# Nanobody mutations against a hemerythrin-like domain-containing protein

The target is a hemerythrin-like domain-containing protein.

Target sequence: MVSGPGLKQVDSHAAIHEAALSEARELNDILTQLLKDEQKEKALEIAYITVEHWETRTLRHAEAEENGLYKDLVEESPELENDVIALTRDHNTMRYFVKKIKETLENEGINDEVLQQFHALVHVDMFHNLEEERILPHH

Starting nanobody, numbered sequentially along the chain: QVQLQESGGGLVQAGGSLRLSCAASGSSIIFKIMGWYRQAPGKQREFVAISFGEAAAYAGSVKGRFTISRDNAKNTVYLQMNSLEPEDTAVYYCNVLDRGRDYWGQGTQVTVSA

Structure prediction before any mutation:
């Protein structure tokens, strides 16, 4: 658990990302088990909460980073502009996956394609977080 | 094993509000999917709302009127029900999904009069 003055530092930032990713993996594990057990009605419910988790936990944080942290970083270190563009591209990739998942859920329901796309989100976010840690000042 | 205890049900006029509580014991609700379901007489139990962390999802019939929330420190989940309609009359059940299994509370009666 991270608490106290360190919550505004790079290490606290990374811990927030890691917690969100761990939660997403847990949801993917639950979905995998429900689909294996043929509990499709429950799996669909969990799929919608998983989408909401990505939208509220990760993608709203991503928007805040784009409008704050990333602008500050480029202002202080202009040589990082291309790195920040790449980090923003990761966020857009995740937005595209969430949009595709929502379309599939609406039109076809929960299926293997949706589960594969949820796993893809985890992998994109893992790569993104590693690159972000490399770029951000470390304490 | 988790145990769930609902409270807050009662009789209310159409258009009114109620807040249901579900206290969990025996296990933490952190990282668990918590939900509310309801069963009207002669009908199957139906989904109302679920929560995981800060995320929530709702049945279409209650979206915009009902809000699920949680207080992890109190090990409690809530359902705020606004703009109640007679069709919301049912026994409301708290639910947790833990390692692929559903656990249920005893239920609390909500009756909405015209």
């Amino acid at each position: 658990m991270v608490s106290g003055p360190g919550l505004k530092q790079v290490d606290s930032h990374a811990a927030i990302h890691e917690a969100a990713l761990s939660e997403a993996r847990e949801l993917n594990d639950i979905l995998t088990q429900l689909l294996k057990d043929e509990q499709k009605e429950k799996a669909l419910e969990i799929a919608y909460i998983t989408v909401e988790h990505w939208e509220t936990r990760t993608l709203r944080h991503a928007e805040a980073e784009e409008n704050g942290l990333y602008k500050d970083l480029v202002e202080e270190s202009p040589e990082l502009e291309n790195d920040v563009i790449a980090l923003t591209r990761d966020h857009n990739t995740m937005r595209y996956f969430v949009k595709k998942i929502k379309e599939t859920l609406e039109n076809e329901g929960i299926n293997d394609e949706v589960l594969q796309q949820f796993h893809a989100l985890v992998h994109v976010d893992m790569f993104h977080n590693l690159e972000e840690e490399r770029i951000l000042p470390h304490h | 094993q988790v145990q769930l205890q609902e409270s807050g049900g009662g009789l209310v006029q159409a258009g009114g509000s109620l807040r249901l509580s579900c206290a969990a014991s025996g296990s933490s609700i952190i990282f668990k999917i918590m939900g509310w379901y309801r069963q009207a007489p002669g009908k199957q139990r139906e989904f109302v709302a679920i929560s995981f962390g800060e995320a929530a999802a709702y049945a279409g019939s209650v979206k915009g009127r009902f809000t699920i929330s949680r207080d992890n420190a109190k090990n409690t989940v809530y359902l705020q029900m606004n703009s109640l309609e007679p069709e919301d009359t049912a026994v409301y059940y708290c639910n947790v999904l833990d390692r692929g299994r559903d656990y249920w509370g005893q239920g609390t009666q909500v009756t909405v009069s015209a």

All structures and outcomes here are model predictions, and none has been checked by experiment.

## The CDR2 loop and nearby CDR1

The first trial, G53V, makes the nanobody far more likely to bind, by the model. In CDR2, G53 has no lasting contact with the target, whereas valine packs against target E23. The neighboring binder F52 also gains target H53, while binder I33 loses target I30. Valine probably helps by covering unused surface, and it may also stiffen the loop. G53V becomes part of the parent sequence, against which the next trial is compared.

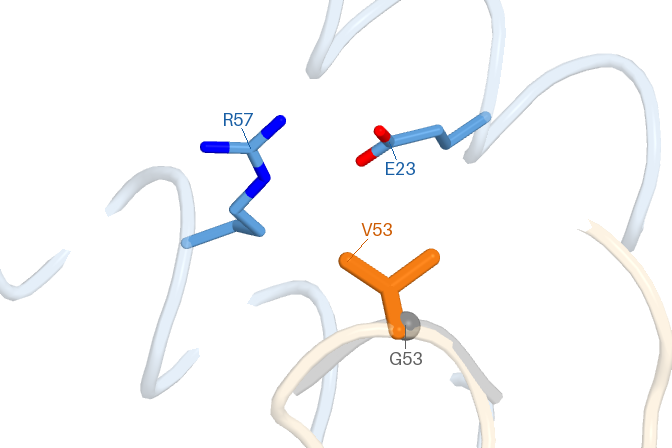
G53V near target E23 and R57, with the old side chain in gray, the new one in orange and target residues in blue. Dashes in these pictures mark polar contacts in a single prediction; the description keeps to bonds found in a majority of the models.

A55V, two positions along, is disfavored by the calculation. Alanine already lies against target I49, E52 and H53, and valine reaches the same residues. Nearby, binder I33 trades target L27 for I30, and binder F52 gains contact with target I49. These changes give no clear explanation, though a branched side chain may crowd a spot that alanine fills adequately. A55 stays.

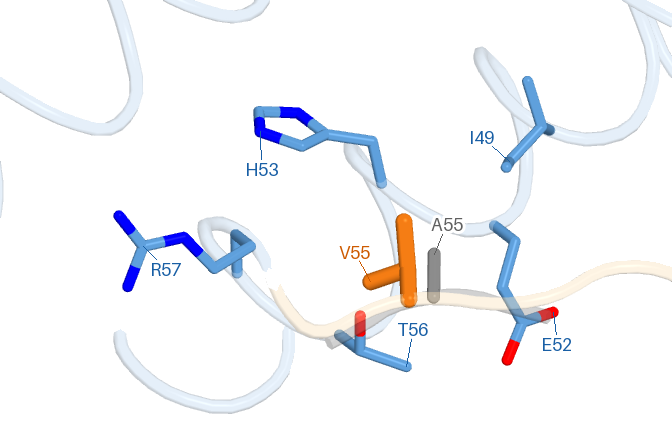
A55V beside target I49, E52, H53, T56 and R57.

With F31G/A57V, the design is more likely to bind, by the model. In CDR1, F31 only grazes target E23, and the glycine only grazes target E26. In CDR2, valine keeps the packing of A57 on target Y48 and I49 and extends it to target E52. Binder I33 loses target L27. The wider reach of V57 is a plausible source of the gain, but neither mutation is tried alone. Both join the parent sequence.

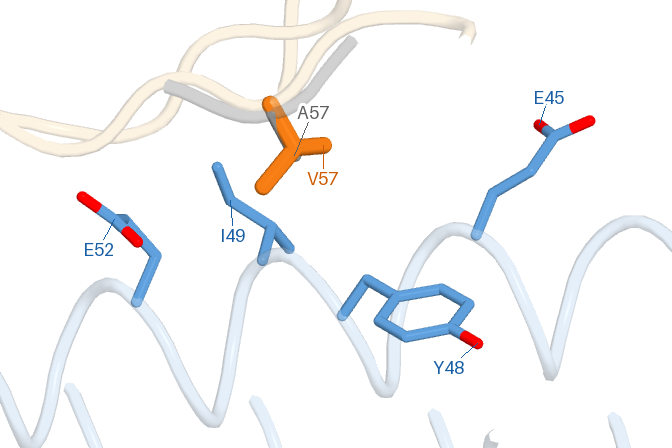
A57V beside target E45, Y48, I49 and E52.

## CDR3 and the base of CDR2

The calculation strongly disfavors D102L. In CDR3, D102 forms a salt bridge with target K42, and leucine finds no steady partner in its place. The nanobody shifts on the target: binder N95 loses its hydrogen bond to K42, and binder I33 moves from target I46 to L27. The charge pair therefore seems to help position the whole binder, a job that a hydrocarbon side chain cannot take over. D102 is retained.

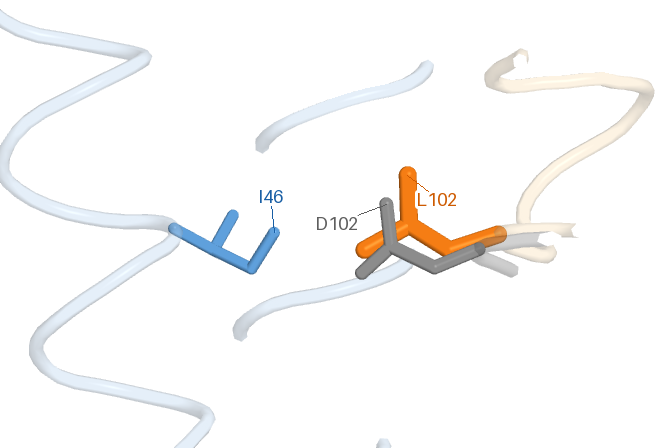
D102L near target I46, with the old binder superimposed on the new pose.

I50P/V53I leaves the nanobody far less likely to bind, by the model. In the parent sequence, I50 packs on target E45 and I49, and V53 on target E23. The variant cannot be placed on the target with confidence, so there are no new contacts to interpret. Proline lacks a backbone NH and could distort the strand leading into CDR2, but the effect of the larger residue at 53 cannot be separated from this. Both mutations are dropped.

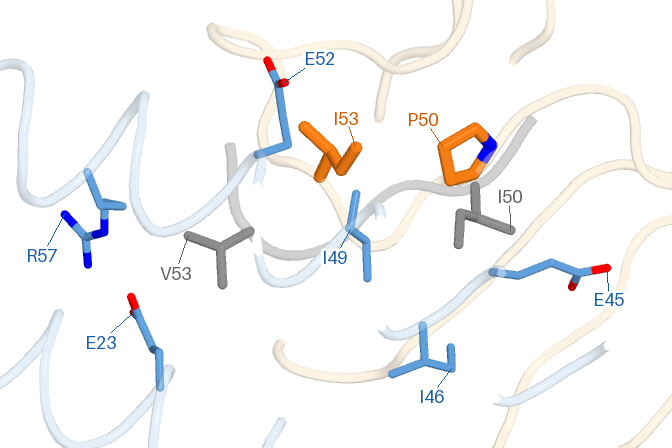
I50P/V53I laid onto the earlier design's pose, near target E23, E45, I46, I49, E52 and R57.

G100T is favored by the calculation. This CDR3 glycine makes no steady contact, while threonine packs against target Q33, and binder I33 regains target L27. A small, partly polar side chain suits a glutamine neighbor, and it probably adds contact surface without crowding the loop. The parent sequence now carries G53V, F31G, A57V and G100T.

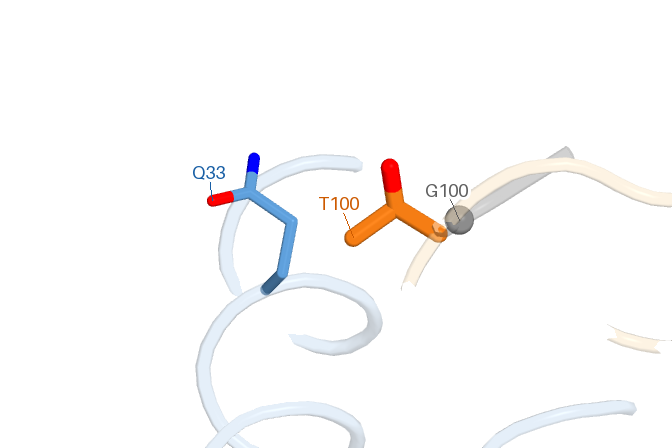
G100T beside target Q33.

By the model, N95L is much less likely to bind. The amide of N95, at the start of CDR3, hydrogen bonds to target K42. Leucine is similar in size but cannot accept that bond, and the variant has no reliable docked position. The likely lesson is that the charged tip of the lysine needs an oxygen-bearing partner here. The parent sequence keeps N95.

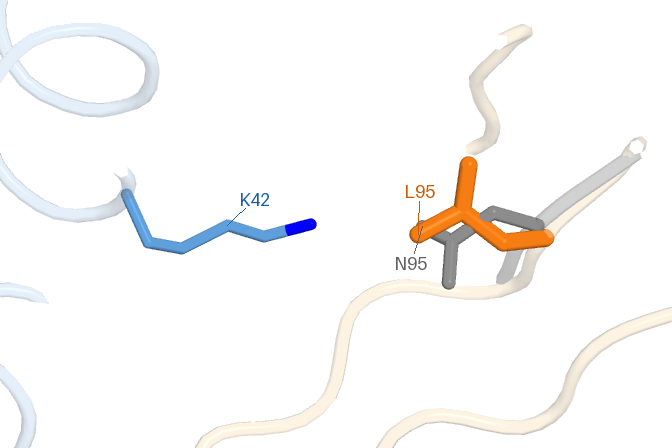
N95L laid onto the earlier design's pose, beside target K42.

## The helical face under CDR2 and CDR3

F52L/L97F is heavily disfavored by the calculation. In CDR2, F52 spans target E23, L27, I49 and H53, of which leucine keeps only L27. In CDR3, L97 packs on target K42 and I46, but phenylalanine lies against target L34 instead. The pose moves, binder I33 loses target L27 and I46, and framework Y37 of the binder loses its hydrogen bond to K42. Either size change could upset the fit, and this trial cannot tell them apart. Neither is kept.

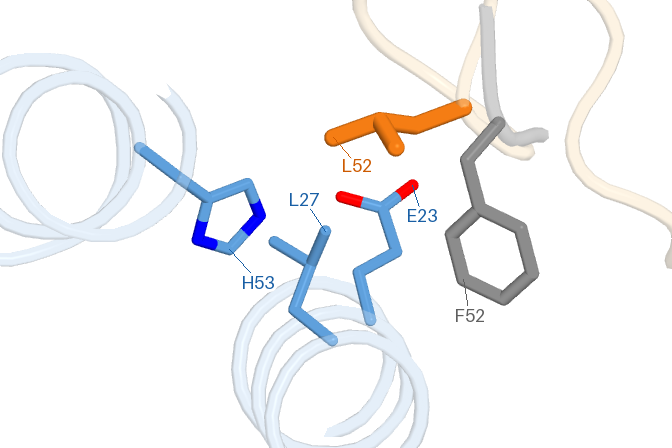
F52L near target E23, L27 and H53, with the old binder superimposed on the new pose.

For A56R, the calculation shows no real preference. A56 in CDR2 only brushes target I49 and E52, and arginine does the same. Although E52 offers an opposite charge, no salt bridge appears, which suggests that the side chain points away from the target. The parent sequence is unchanged.

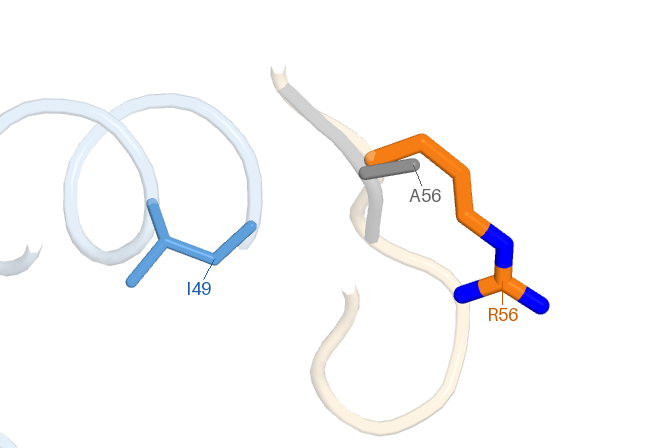
A56R near target I49.

G31Y/T100R makes binding less likely, by the model. Tyrosine at 31 only skims target E23, much as glycine skims target E26. Arginine at 100 keeps the packing on target Q33 and adds a salt bridge to target D37, so the contacts alone do not account for the decline. An exposed salt bridge may repay little of the cost of ordering a long side chain, or the tyrosine may be responsible. G31 and T100 remain.

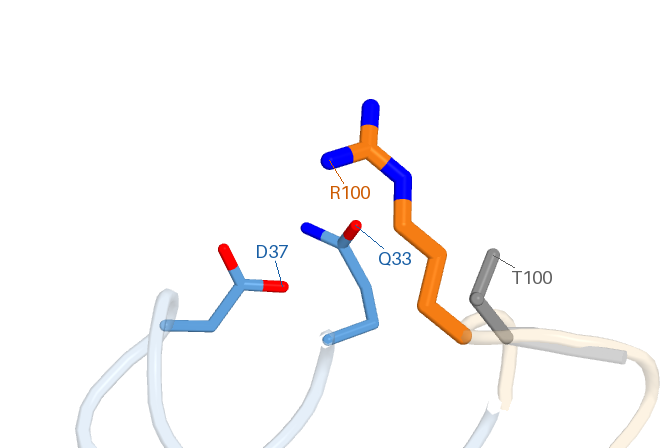
T100R beside target Q33 and D37.

On its own, F52L is also strongly disfavored by the calculation. Leucine gives up target E23, I49 and H53 and settles against target E26, L27 and I30. As the nanobody shifts, binder I33 exchanges target L27 and I46 for I30, binder F47 moves from target E45 to I49, and binder E54 makes a backbone hydrogen bond with target E26.

These new contacts do not make up for the change. The broad aromatic ring appears to hold the pose by bridging two helical stretches of the target. F52L is thus enough to cause a loss like that of F52L/L97F, leaving the effect of L97F unknown. F52 stays.

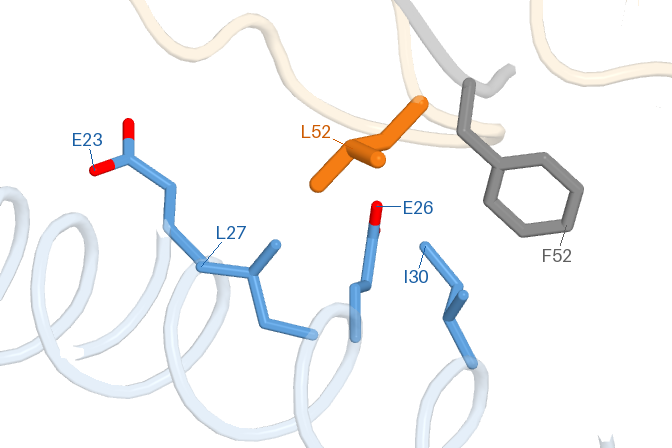
F52L near target E23, E26, L27 and I30, with the old binder superimposed on the new pose.

A56L is about as likely to bind as the parent sequence, by the model. Like alanine and arginine, leucine makes only glancing contact with target I49 and E52. With small, charged and hydrophobic residues all behaving alike, position 56 seems to lie outside the working interface. Alanine is kept.

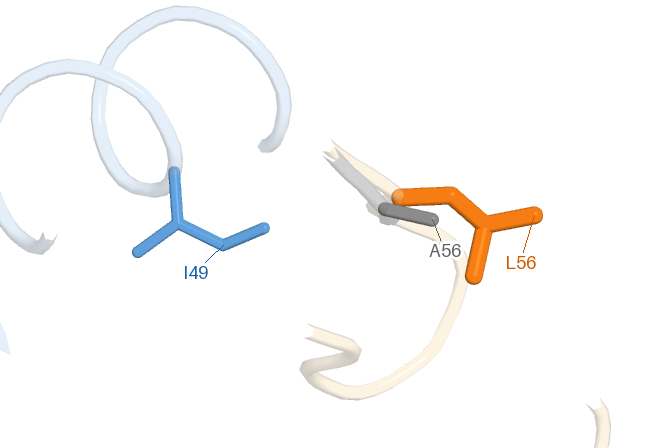
A56L near target I49.

## Around target K42, I46 and I49

The calculation neither favors nor disfavors N95D. Aspartate turns the hydrogen bond with target K42 into a salt bridge while keeping nearly the same shape. Set beside N95L, this suggests that the position needs a polar partner for the lysine but gains little from a full charge, perhaps because binder D102 already supplies one. N95 is retained.

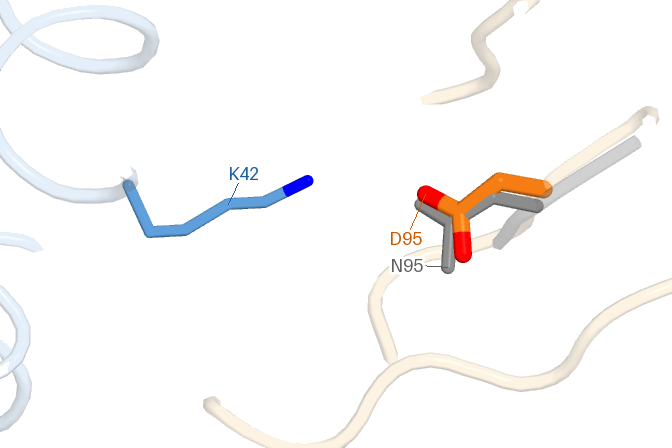
N95D beside target K42.

With I33F, binding becomes far less likely, by the model. I33 in CDR1 packs on target L27 and I46, and phenylalanine adds target I30 and I49. However, binder I50 loses its packing on target E45, and binder N95 loses its hydrogen bond to target K42. The ring may act as a wedge, touching more of the hydrophobic patch while lifting its neighbors off their partners. The mutation is discarded.

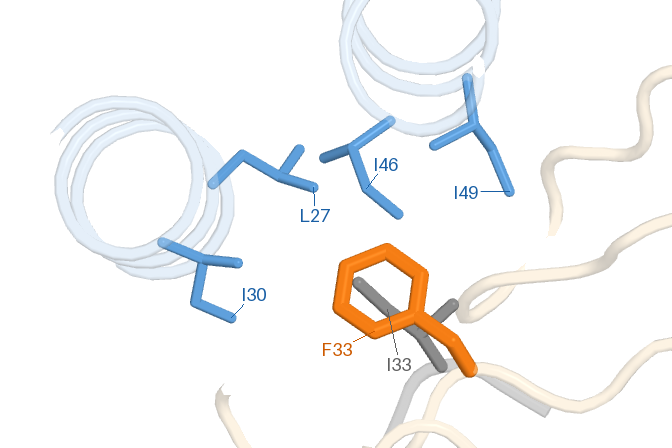
I33F among target L27, I30, I46 and I49.

I33V/S51F comes out about level with the parent sequence in the calculation. The shorter valine holds target I46 but no longer reaches target L27. In CDR2, position 51 hardly meets target I49 as either serine or phenylalanine, and binder F52 loses its own contact with I49. A smaller branched residue at 33 seems tolerable, at least in this pairing. Neither mutation is carried forward.

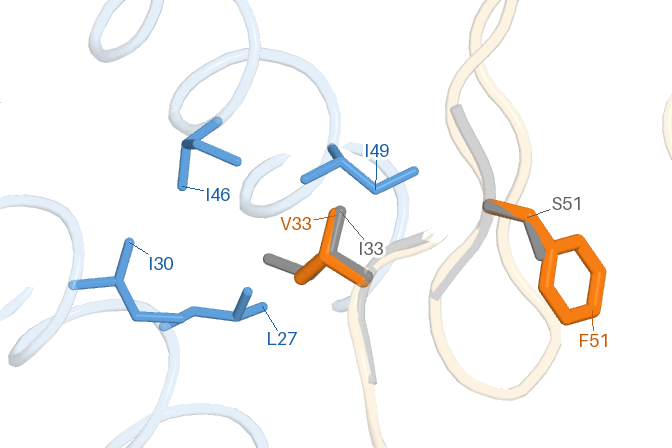
I33V/S51F near target L27, I30, I46 and I49.

S51M leaves the likelihood of binding essentially unchanged, by the model. Methionine remains at the fringe of target I49, and binder F52 again loses contact with that residue. As with phenylalanine, extra bulk at 51 yields no new packing, probably because the side chain faces away from the target. S51 stays.

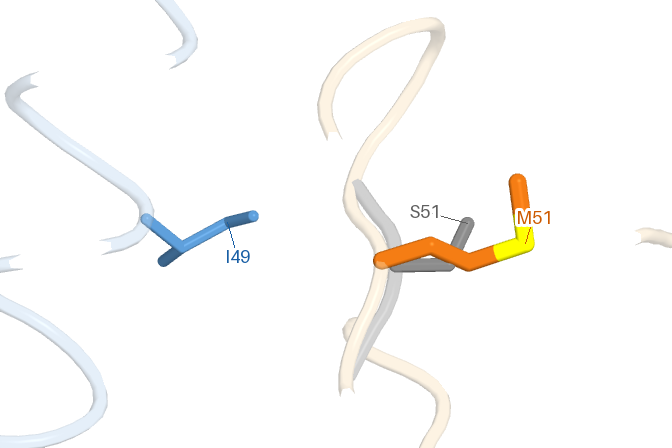
S51M near target I49.

F52Y is neutral in the calculation. Tyrosine preserves the ring's packing on target E23, L27, I49 and H53, and it adds hydrogen bonds to target E26 and the backbone of E23. Those bonds may do little more than replace bonds to water. Together with F52L, this points to the aromatic ring as the feature that matters. The parent sequence keeps F52.

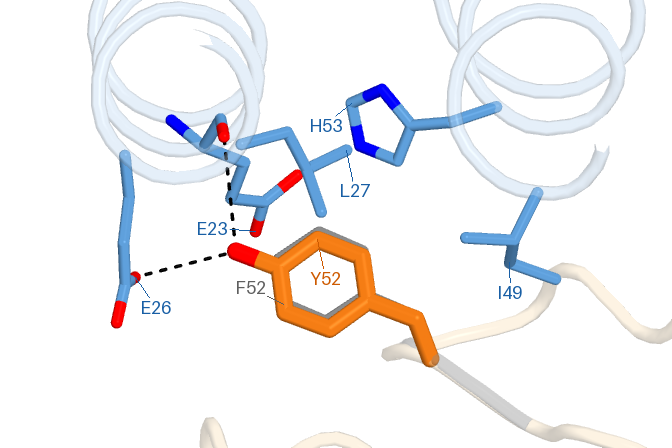
F52Y among target E23, E26, L27, I49 and H53.

## The whole interface

The best design carries F31G/G53V/A57V/G100T. By the model, it is far more likely to bind than the starting nanobody, and its interface is predicted with confidence.

Final sequence: QVQLQESGGGLVQAGGSLRLSCAASGSSIIGKIMGWYRQAPGKQREFVAISFVEAAVYAGSVKGRFTISRDNAKNTVYLQMNSLEPEDTAVYYCNVLDRTRDYWGQGTQVTVSA

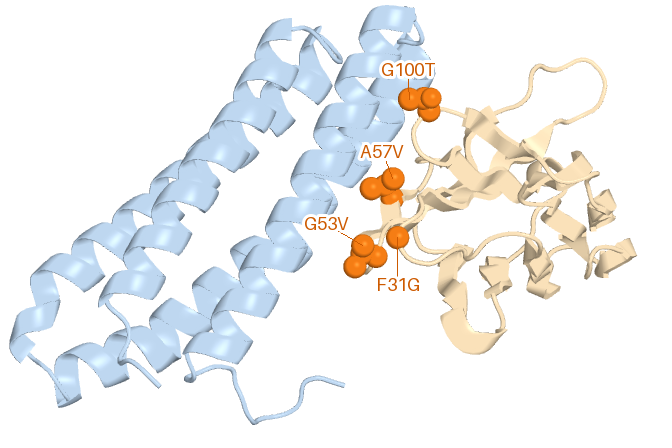
The final complex, with the target in pale blue, the binder in pale orange and side chains that differ from the start as orange spheres.

The predictions favor a binder that covers the hydrophobic patch of target L27, I46 and I49 with closely fitted side chains. That means an aromatic ring at binder position 52, either phenylalanine or tyrosine, and a branched aliphatic residue at 33, supported by I50 and L97. They also favor polar partners for target K42: aspartate at 102 and asparagine or aspartate at 95. In the framework, binder Y37 hydrogen bonds to target K42 and E45, and binder F47 packs on E45, though neither is varied here.

Around this core, the calculation prefers modest side chains. Binder V53 packs on target E23 and R57, T100 meets target Q33, and V57, introduced together with G31, covers target Y48, I49 and E52. Position 55 does better as alanine than as valine, while the substitutions tried at 51 and 56 make little difference.

The predictions argue against leucine at 52, 95 or 102 and phenylalanine at 33, and against the pairs I50P/V53I and G31Y/T100R. On this target, an added contact is no guarantee of better predicted binding, especially when it disturbs the aromatic packing or the polar bonds to K42.